The target is Hcp, the type VI secretion system tube protein from Pantoea sp.

Target sequence: MASSLFMRVDGISGESQDADHQGWIDILYFTWGASQPGNMHTGGGGGAGKVSFKDLSVVAYIDRATPPLLKYCASGKHISKVEVVSCKAGGTQMEYCLITLEDVLMTDINFSGSQGPDGIAMRYGFQAAKINYAYWEQAANGGKGPQTSTGWNIKENREI

Starting binder: SKNARYTLEEQIAILEFLYEFIKEEYEERKGKTSEKIMEMLENLMEKAKNYIEELKKRLEEENQ

Co-folded model of the target and the binder:
Amino acid sequence: MASSLFMRVDGISGESQDADHQGWIDILYFTWGASQPGNMHTGGGGGAGKVSFKDLSVVAYIDRATPPLLKYCASGKHISKVEVVSCKAGGTQMEYCLITLEDVLMTDINFSGSQGPDGIAMRYGFQAAKINYAYWEQAANGGKGPQTSTGWNIKENREI
Amino acid sequence: SKNARYTLEEQIAILEFLYEFIKEEYEERKGKTSEKIMEMLENLMEKAKNYIEELKKRLEEENQ
Repeated sequence: MASSLFMRVDGISGESQDADHQGWIDILYFTWGASQPGNMHTGGGGGAGKVSFKDLSVVAYIDRATPPLLKYCASGKHISKVEVVSCKAGGTQMEYCLITLEDVLMTDINFSGSQGPDGIAMRYGFQAAKINYAYWEQAANGGKGPQTSTGWNIKENREI
Repeated sequence: SKNARYTLEEQIAILEFLYEFIKEEYEERKGKTSEKIMEMLENLMEKAKNYIEELKKRLEEENQ
């Protein structure tokens, strides 16, 4: 399970040695989601609220990507694209979920705080102007089957 | 599998490099950026220094 997640950041190389994701950043886990204000107890059903996307939060061991990511965060310069891919465990290495962020601001960089004997991890936070979520069903031959995707322009608060 | 790819000595070296990199960013941006960014860089330097100290203690214990 641990080696099934990879991140690519435009212009920055990580240290992944995965055969299909060489030079990507190995990810321990990530959190991402969306919410809409105005649930049942706060006046839910109103629909007037703007959809709120949480920052993409990524935890990864310190690697060669850490210094340039720090530089982006400290400068406030935007990264063109960040991709996070989930692969099925086992021998197929089939990508079944891809999150793509465009026009990306790093909103956080910190030590993750919980360090074991396995190494020291960082937490990276990303906010984007556009997001896309793509999912693939596994085909009978073990490869990618049909794709389902949805995109959202967060800056303009509309579906793409 | 890939989460244990560095020895304690290598982890210390990585953190020492990161500390110096953060220090250079701090000095470059001093007086030129927000207080929030400067505080972030200070906090990262402090945490890196504390981790370096802890790992050096572990390394000494392993060498006994």

All structures here are models, and every statement about binding is a prediction drawn from a modeled interface rather than a measurement.

## Step 1: Leu15Ala and Leu44Val

The starting binder is the reference. Its Leu15, on helix 1, rests against target Phe111, while Leu44, on helix 2, covers the target strand at Ile109, Asn110 and Phe111. With both edits, predicted binding is far down, and the reference stays. The model finds no reliable placement for the variant. Shortening both leucines probably leaves Phe111 poorly covered, though their effects cannot be separated.

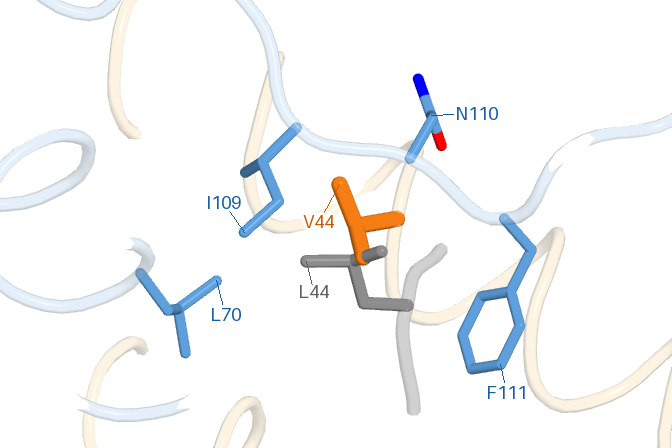
Leu44Val near target Leu70, Ile109, Asn110 and Phe111, with the old side chain gray, the new one orange and target residues blue. Throughout, dashed lines are the polar contacts of just the one model drawn; the description keeps to bonds found in a majority of the models.

## Step 2: Ile22Val and Ala48Ser

Binder Ile22, on helix 1, touches target Leu70, and Ala48, on helix 2, touches target Phe111. My read of the prediction is a probable loss in affinity, so neither edit is kept. Both new residues retain their partners, and binder Asn43 gains a hydrogen bond to target Asn110. The contacts do not explain the loss, though valine offers less nonpolar surface and serine puts a hydroxyl beside an aromatic ring.

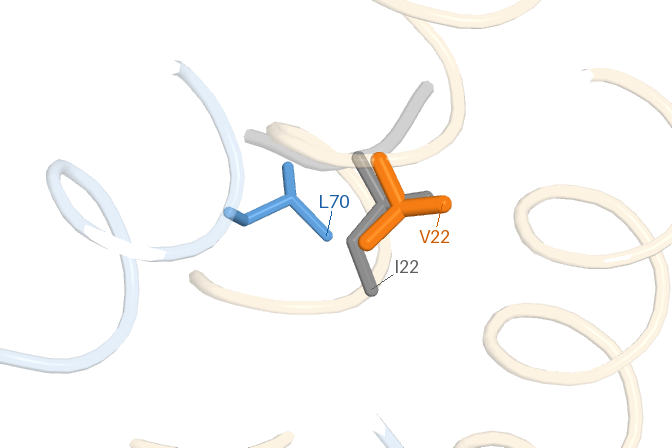
Ile22Val beside target Leu70.

## Step 3: Tyr6Trp and Leu15Val

Tyr6, in the binder's N-terminal loop, hydrogen-bonds to target Glu15, and binder Leu15 meets target Phe111. Predicted affinity worsens, and the reference stands. Trp6 gives up the hydrogen bond to lie against target Tyr61, Ile62 and Gly119, while Val15 touches Phe111 and Ile120. The added contacts may not repay the lost bond or the weaker helix preference of valine.

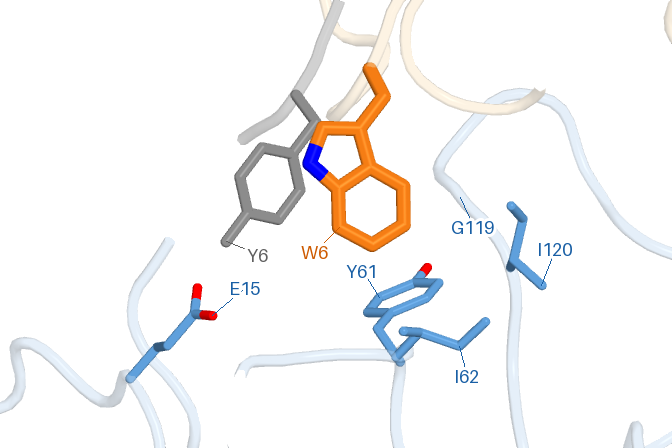
Tyr6Trp among target Glu15, Tyr61, Ile62, Gly119 and Ile120.

## Step 4: Arg29Glu and Leu44Arg

Binder Arg29, on helix 1, lies against target Ala74 and Ser75, and Leu44 sits on the target strand around Phe111. With these edits, the binder is predicted to hold the target much less firmly, and both are dropped. No dependable binding position emerges. Burying arginine against a largely nonpolar strand is a plausible cause, although the charge reversal at 29 may contribute.

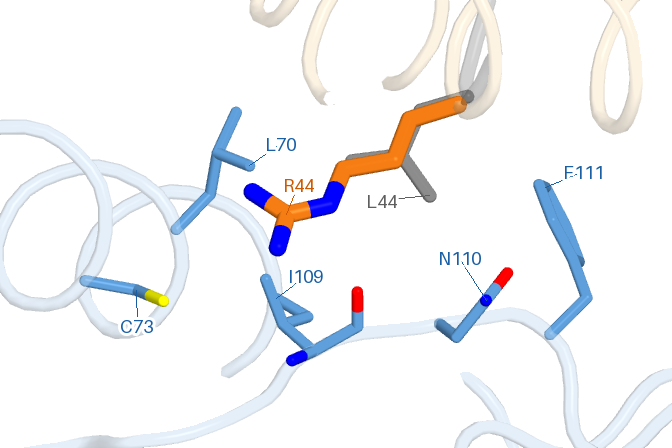
Leu44Arg, overlaid on the earlier design's pose, near target Leu70, Cys73, Ile109, Asn110 and Phe111.

## Step 5: Lys2Gln and Leu41Ala

Binder Lys2, in the loop, has no lasting target contact, and Leu41, on helix 2, only grazes target Leu70. The variant is predicted to bind far worse and is set aside. The model cannot place it with confidence, which such sparse contacts do not explain. Leu41 may support the packing between the binder's own helices, but that is an inference from a paired edit.

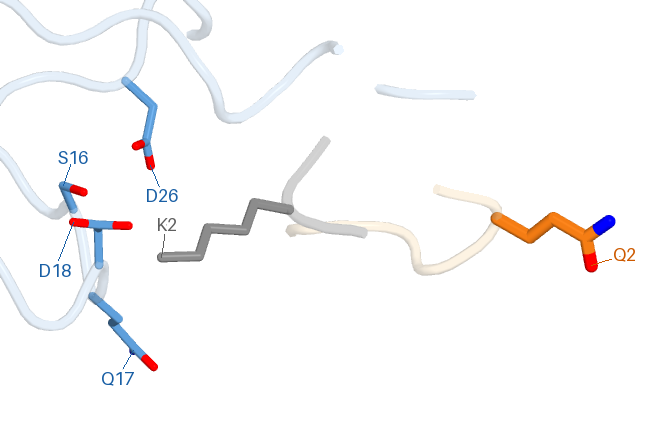
Lys2Gln, overlaid on the earlier design's pose, near target Ser16, Gln17, Asp18 and Asp26.

## Step 6: Ala4Arg and Ile22Asp

Ala4, in the binder's loop, brushes target Asp118, and binder Ile22 contacts target Leu70. According to the prediction, the variant binds far worse than the reference, which stays. Its position on the target is unresolved. Aspartate is the likelier culprit, since it would bring a charge against Leu70 and is poor at sustaining a helix.

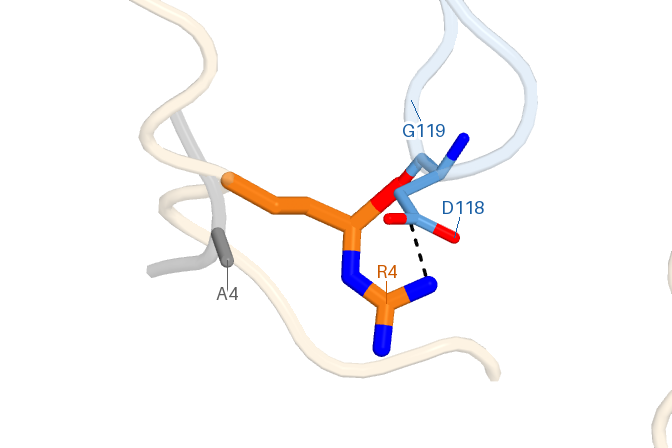
Ala4Arg near target Asp118 and Gly119.

## Step 7: Arg5Ile and Leu44Gln

Arg5, in the binder's loop, forms a salt bridge with target Asp26, and binder Leu44 covers target Ile109, Asn110 and Phe111. Predicted binding falls sharply, so neither edit carries forward. Again there is no trustworthy model of the complex. Isoleucine cannot form the salt bridge, but the pattern at 44 is more suggestive: shorter, charged and polar replacements all accompany large losses, as expected if that site needs leucine's nonpolar bulk.

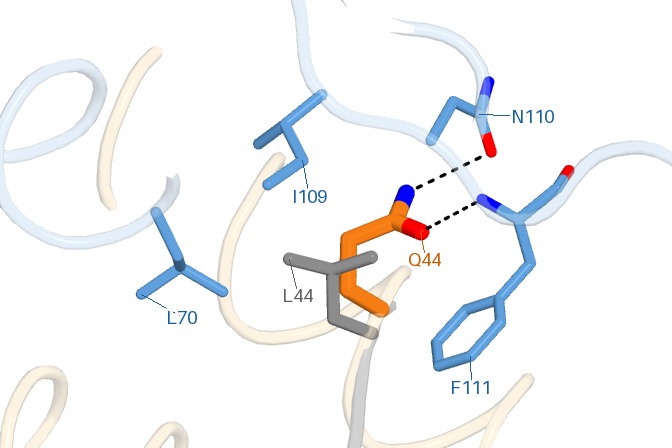
Leu44Gln near target Leu70, Ile109, Asn110 and Phe111.

## Step 8: Ala4Ser and Ile37Leu

Binder Ala4 skims target Asp118, while Ile37, on helix 2, rests on target Ala74. I read the prediction as a likely drop in affinity, leaving the reference unchanged. Ser4 meets Asp118 more fully and Leu37 still touches Ala74, but binder Met40 loses its contact with Ala74. The different branching of leucine may disturb the local fit.

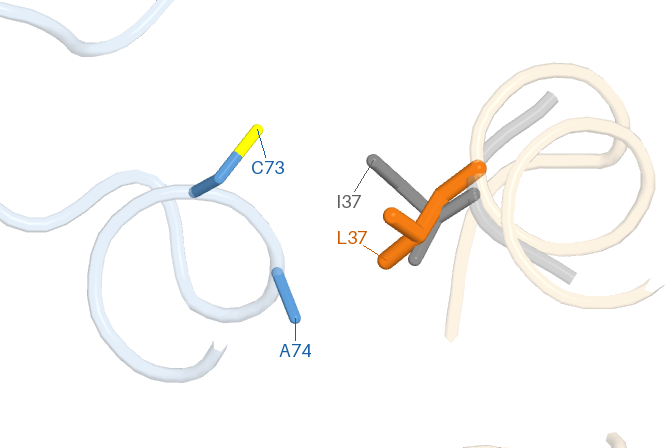
Ile37Leu beside target Cys73 and Ala74.

## Step 9: Gln11Lys and Glu25Leu

Both positions are on the binder's helix 1. Gln11 lightly touches target Gly119 and Ile120, and Glu25 lies along target Lys71, forming a salt bridge with it. Predicted affinity improves, and this variant becomes the reference.

Lys11 settles against Gly119 and Ile120, while Leu25 spans target Leu70, Lys71 and Ala74. Binder Thr33 gains a hydrogen bond to the Ala74 backbone, Ala4 reaches target Pro117, and Leu18 shifts from target Thr66 to Phe111. Binder Tyr6 loses its bond to target Glu15, and Arg29 leaves Ala74. Covering nonpolar surface may be worth more here than a salt bridge, but neither edit can take sole credit.

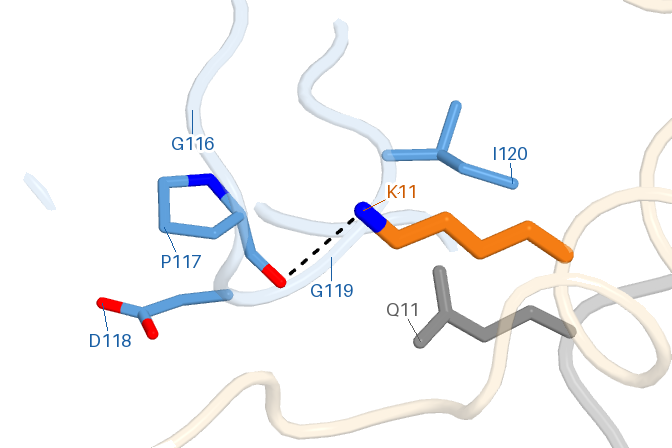
Gln11Lys beside the target loop from Gly116 to Ile120.

## Step 10: Phe21Asp and Tyr51Gln

In the new reference, Phe21 on helix 1 covers target Pro67, Leu70 and Lys71, and Tyr51 on helix 2 touches target Gln115. The edited binder is expected to hold the target less firmly and is not kept. Asp21 retains only Pro67, Gln51 contacts target Phe111, and the bond from binder Thr33 disappears. A small charged group probably cannot replace a ring over this part of the target helix.

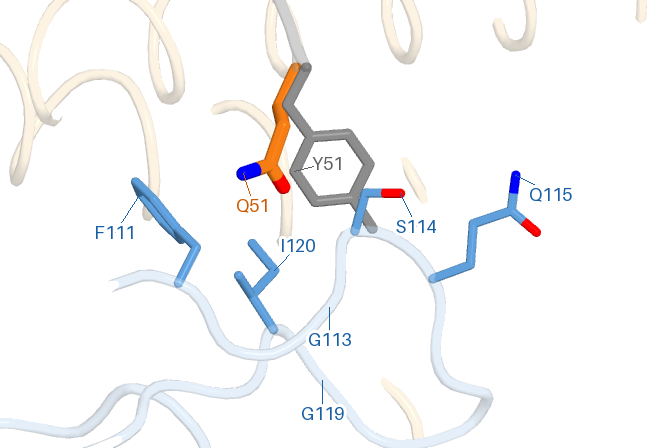
Tyr51Gln near target Phe111, Gly113, Ser114, Gln115, Gly119 and Ile120.

## Step 11: Arg5Asn and Phe21Leu

Binder Arg5 now lies against target Tyr61 and Asp118, and Phe21 spans target Pro67, Leu70 and Lys71. The variant is predicted to bind worse, so the reference holds. Leu21 no longer reaches Lys71, and binder Leu25 loses target Ala74. Asn5 moves to target Pro117, while binder Tyr6 and Lys11 gain hydrogen bonds to the backbone of that target loop. Those bonds apparently fail to offset the thinner coverage of the target helix.

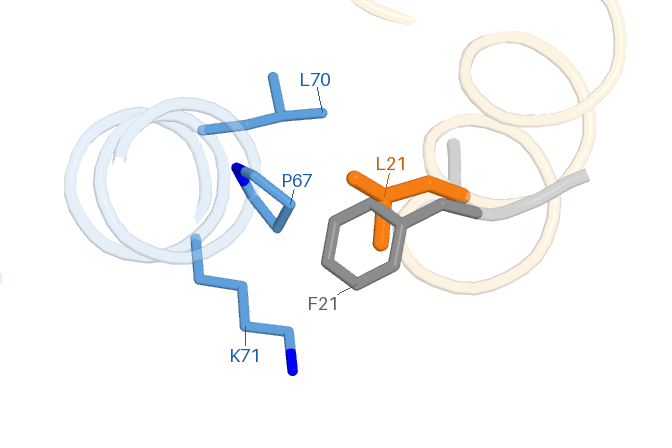
Phe21Leu against target Pro67, Leu70 and Lys71.

## Step 12: Phe21Met and Ala48Leu

Binder Phe21 lies across target Pro67, Leu70 and Lys71, and Ala48 sits against target Phe111. According to the prediction, this variant binds far worse than the reference, and it is discarded. Met21, like leucine, misses Lys71. Leu48 still touches Phe111 and binder Lys47 gains a hydrogen bond to its backbone, but binder Leu18 loses Phe111, and Ala4 and Lys11 lose contacts with the target loop. Extra bulk at 48 may push the binder out of position, compounding the loss of the ring.

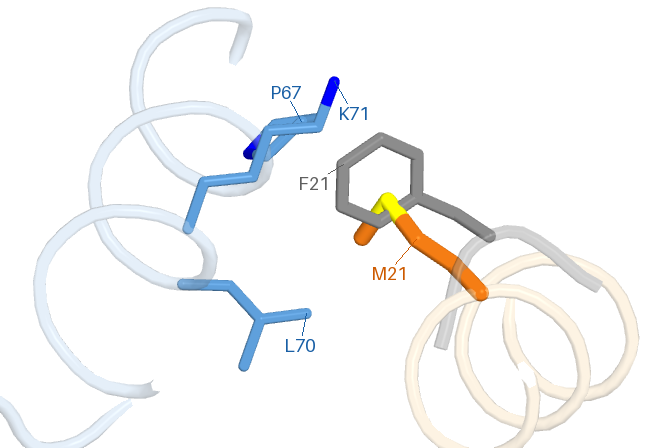
Phe21Met against target Pro67, Leu70 and Lys71.

## Step 13: Lys11Arg and Ile14Val

On the binder's helix 1, Lys11 contacts target Gly119 and Ile120, and Ile14 contacts target Ile62 and Ile120. Predicted binding is down, and both edits are left behind. Arg11 instead touches target Pro117 and hydrogen-bonds to the Gly116 backbone, while Val14 keeps only Ile62. Neither now reaches Ile120, which may account for the loss.

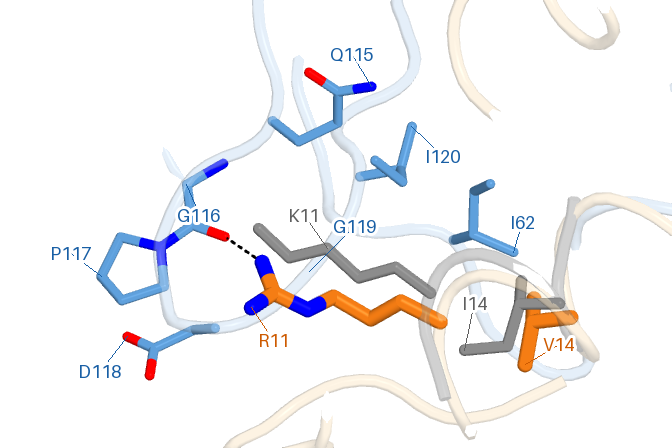
Lys11Arg and Ile14Val near target Ile62 and the loop from Gln115 to Ile120.

## Step 14: Ala4Val and Leu25Gly

Binder Ala4 touches target Pro117, and Leu25 covers target Leu70, Lys71 and Ala74. The prediction points to a large loss in affinity, so the reference remains. Val4 only grazes target Asp118, Gly25 makes no stable contact, and binder Thr33 loses its bond to Ala74. Glycine probably costs twice, by uncovering the target surface and by loosening helix 1.

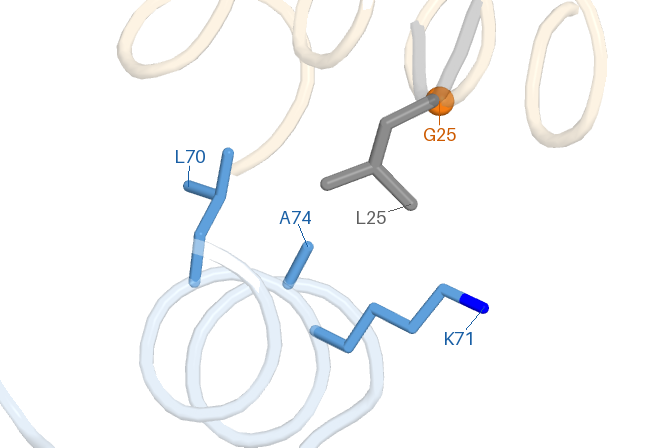
Leu25Gly opposite target Leu70, Lys71 and Ala74.

## Step 15: Leu25Phe and Arg29Lys

Binder Leu25 fits against target Leu70, Lys71 and Ala74, with Arg29 a turn further along touching target Ser75. Predicted affinity worsens greatly, and the pair is dropped. Phe25 keeps Lys71 and Ala74 but misses Leu70, Lys29 has no persistent partner, and the bond from binder Thr33 goes. Position 25 may need leucine's shape as well as its hydrophobicity, though the edit at 29 could share the blame.

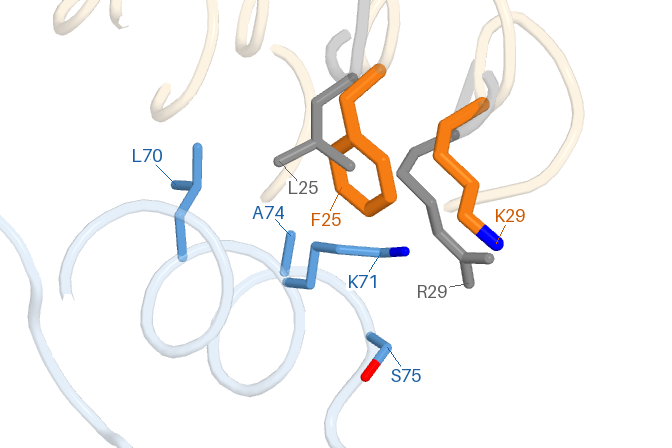
Leu25Phe and Arg29Lys near target Leu70, Lys71, Ala74 and Ser75.

## Step 16: Arg5Ile and Leu18Phe

Binder Arg5 touches target Tyr61 and Asp118, and Leu18, midway along helix 1, touches target Phe111. With these edits, the binder is predicted to hold the target about as firmly, so the reference stays. Phe18 reaches target Ile62, Thr66, Leu70, Phe111 and Met122, and binder Leu41 now meets Leu70. Ile5 only skims target Pro117 and Asp118, so a gain at 18 may be cancelled in the loop. Arg5Ile is tolerated here, which points further toward Leu44Gln in step 7.

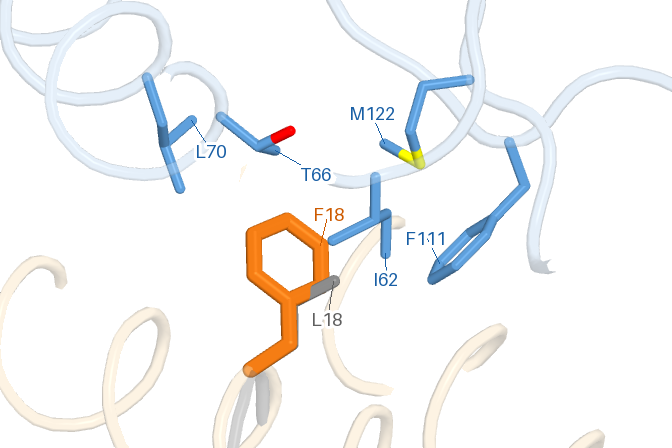
Leu18Phe among target Ile62, Thr66, Leu70, Phe111 and Met122.

## Step 17: Ala4Met and Leu18Phe

Binder Ala4 rests on target Pro117, and Leu18 on target Phe111. The variant is predicted to bind about as well as the reference and does not replace it. Phe18 makes the same broad contacts and Leu41 again meets target Leu70, while Met4 only brushes target Asp118. The ring evidently fits, but wider contact does not guarantee a predicted gain.

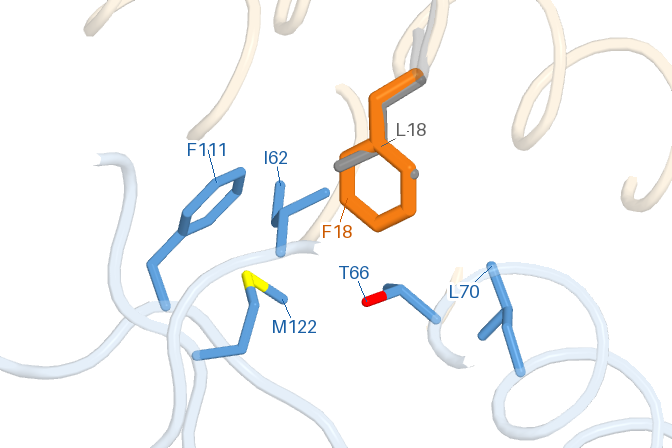
Leu18Phe surrounded by target Ile62, Thr66, Leu70, Phe111 and Met122.

## Step 18: Ile14Lys and Phe17Tyr

Binder Ile14 contacts target Ile62 and Ile120, and Phe17, also on helix 1, grazes target Pro67. According to the prediction, the variant binds much like the reference, which is retained. Lys14 makes only glancing contact with target Glu15 and Ile62, and Tyr17 still grazes Pro67. Binder Leu18 gains target Thr66, while Ala4, Arg29 and Thr33 lose contacts. These interactions appear dispensable, and the tolerance at 14 hints that Lys11Arg matters more in step 13.

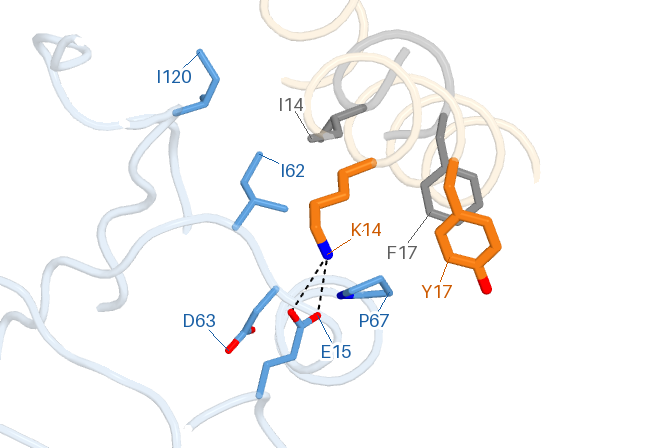
Ile14Lys and Phe17Tyr near target Glu15, Ile62, Asp63, Pro67 and Ile120.

## Step 19: Phe17Ser and Leu18Phe

Binder Phe17 just reaches target Pro67, and Leu18 lies against target Phe111. Predicted binding is up, and this variant becomes the reference. Ser17 has no steady partner, while Phe18 again fills the space among target Ile62, Thr66, Leu70, Phe111 and Met122. Binder Leu41 and Leu44 both gain target Leu70, as Ala4, Arg5 and Arg29 give up peripheral packing. Since Leu18Phe gives no predicted gain with its other partners, the credit belongs to the pair. Removing the neighboring ring may let the helices seat better, but Phe17Ser is never tested alone.

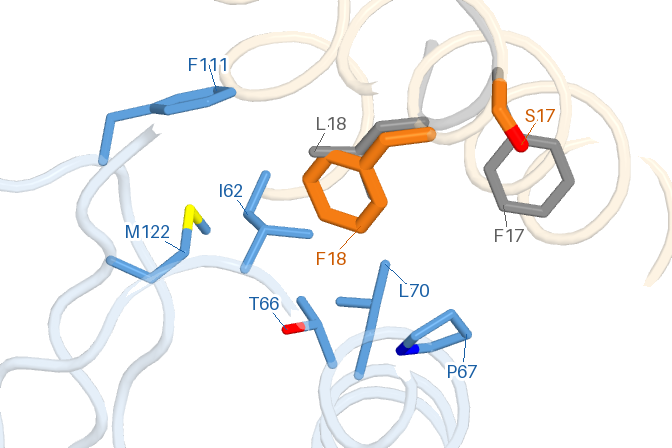
Leu18Phe and Phe17Ser near target Ile62, Thr66, Pro67, Leu70, Phe111 and Met122.

## What the target wants

The best design overall carries Gln11Lys, Phe17Ser, Leu18Phe and Glu25Leu. It is predicted to bind better than the starting binder, with a confidently modeled interface.

Final binder: SKNARYTLEEKIAILESFYEFIKELYEERKGKTSEKIMEMLENLMEKAKNYIEELKKRLEEENQ

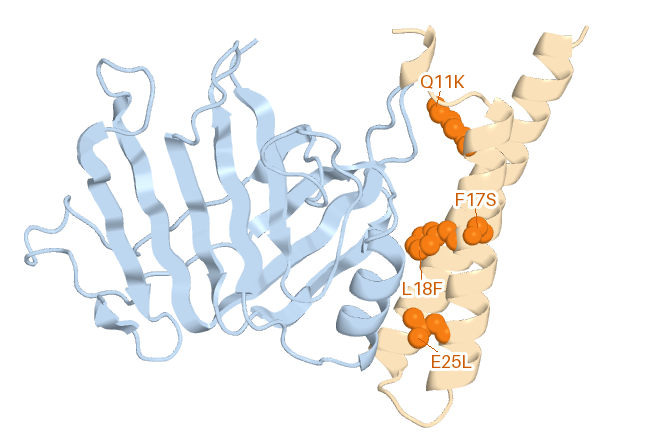
The final complex, with the target pale blue, the binder pale orange and side chains that differ from the start as orange spheres.

The predictions favor continuous nonpolar coverage of the target helix around Leu70 and the strand around Phe111. Because every edit comes in a pair, preferences at single positions remain inferences. On the binder's helix 1, they favor Phe21 across target Pro67, Leu70 and Lys71, Leu25 reaching Ala74, and Phe18 bridging Leu70 and Phe111, with serine beside it at 17. Leu15 and Ile22 are best left at full size.

On helix 2, the predictions favor Leu44 over the target strand, a small nonpolar residue at 48 against Phe111, and keeping Ile37 and Leu41. In the final model, binder Met40 touches target Cys73 and Ile109, Tyr51 rests on Phe111, and Lys47 hydrogen-bonds to Asn110.

Charged side chains suit the edge. Binder Lys11 lies along the target loop and hydrogen-bonds to the Gly116 and Pro117 backbone, and Arg5 ends in a salt bridge with target Asp118. Binder positions 4, 5, 14 and 17 each tolerate some substitution.

The predictions argue against charged or polar residues at binder positions 21, 22 and 44, shorter side chains at 15, 41 and 44, extra bulk at 48, and glycine or phenylalanine at 25. They also disfavor trading the central nonpolar fit for extra hydrogen bonds at the rim.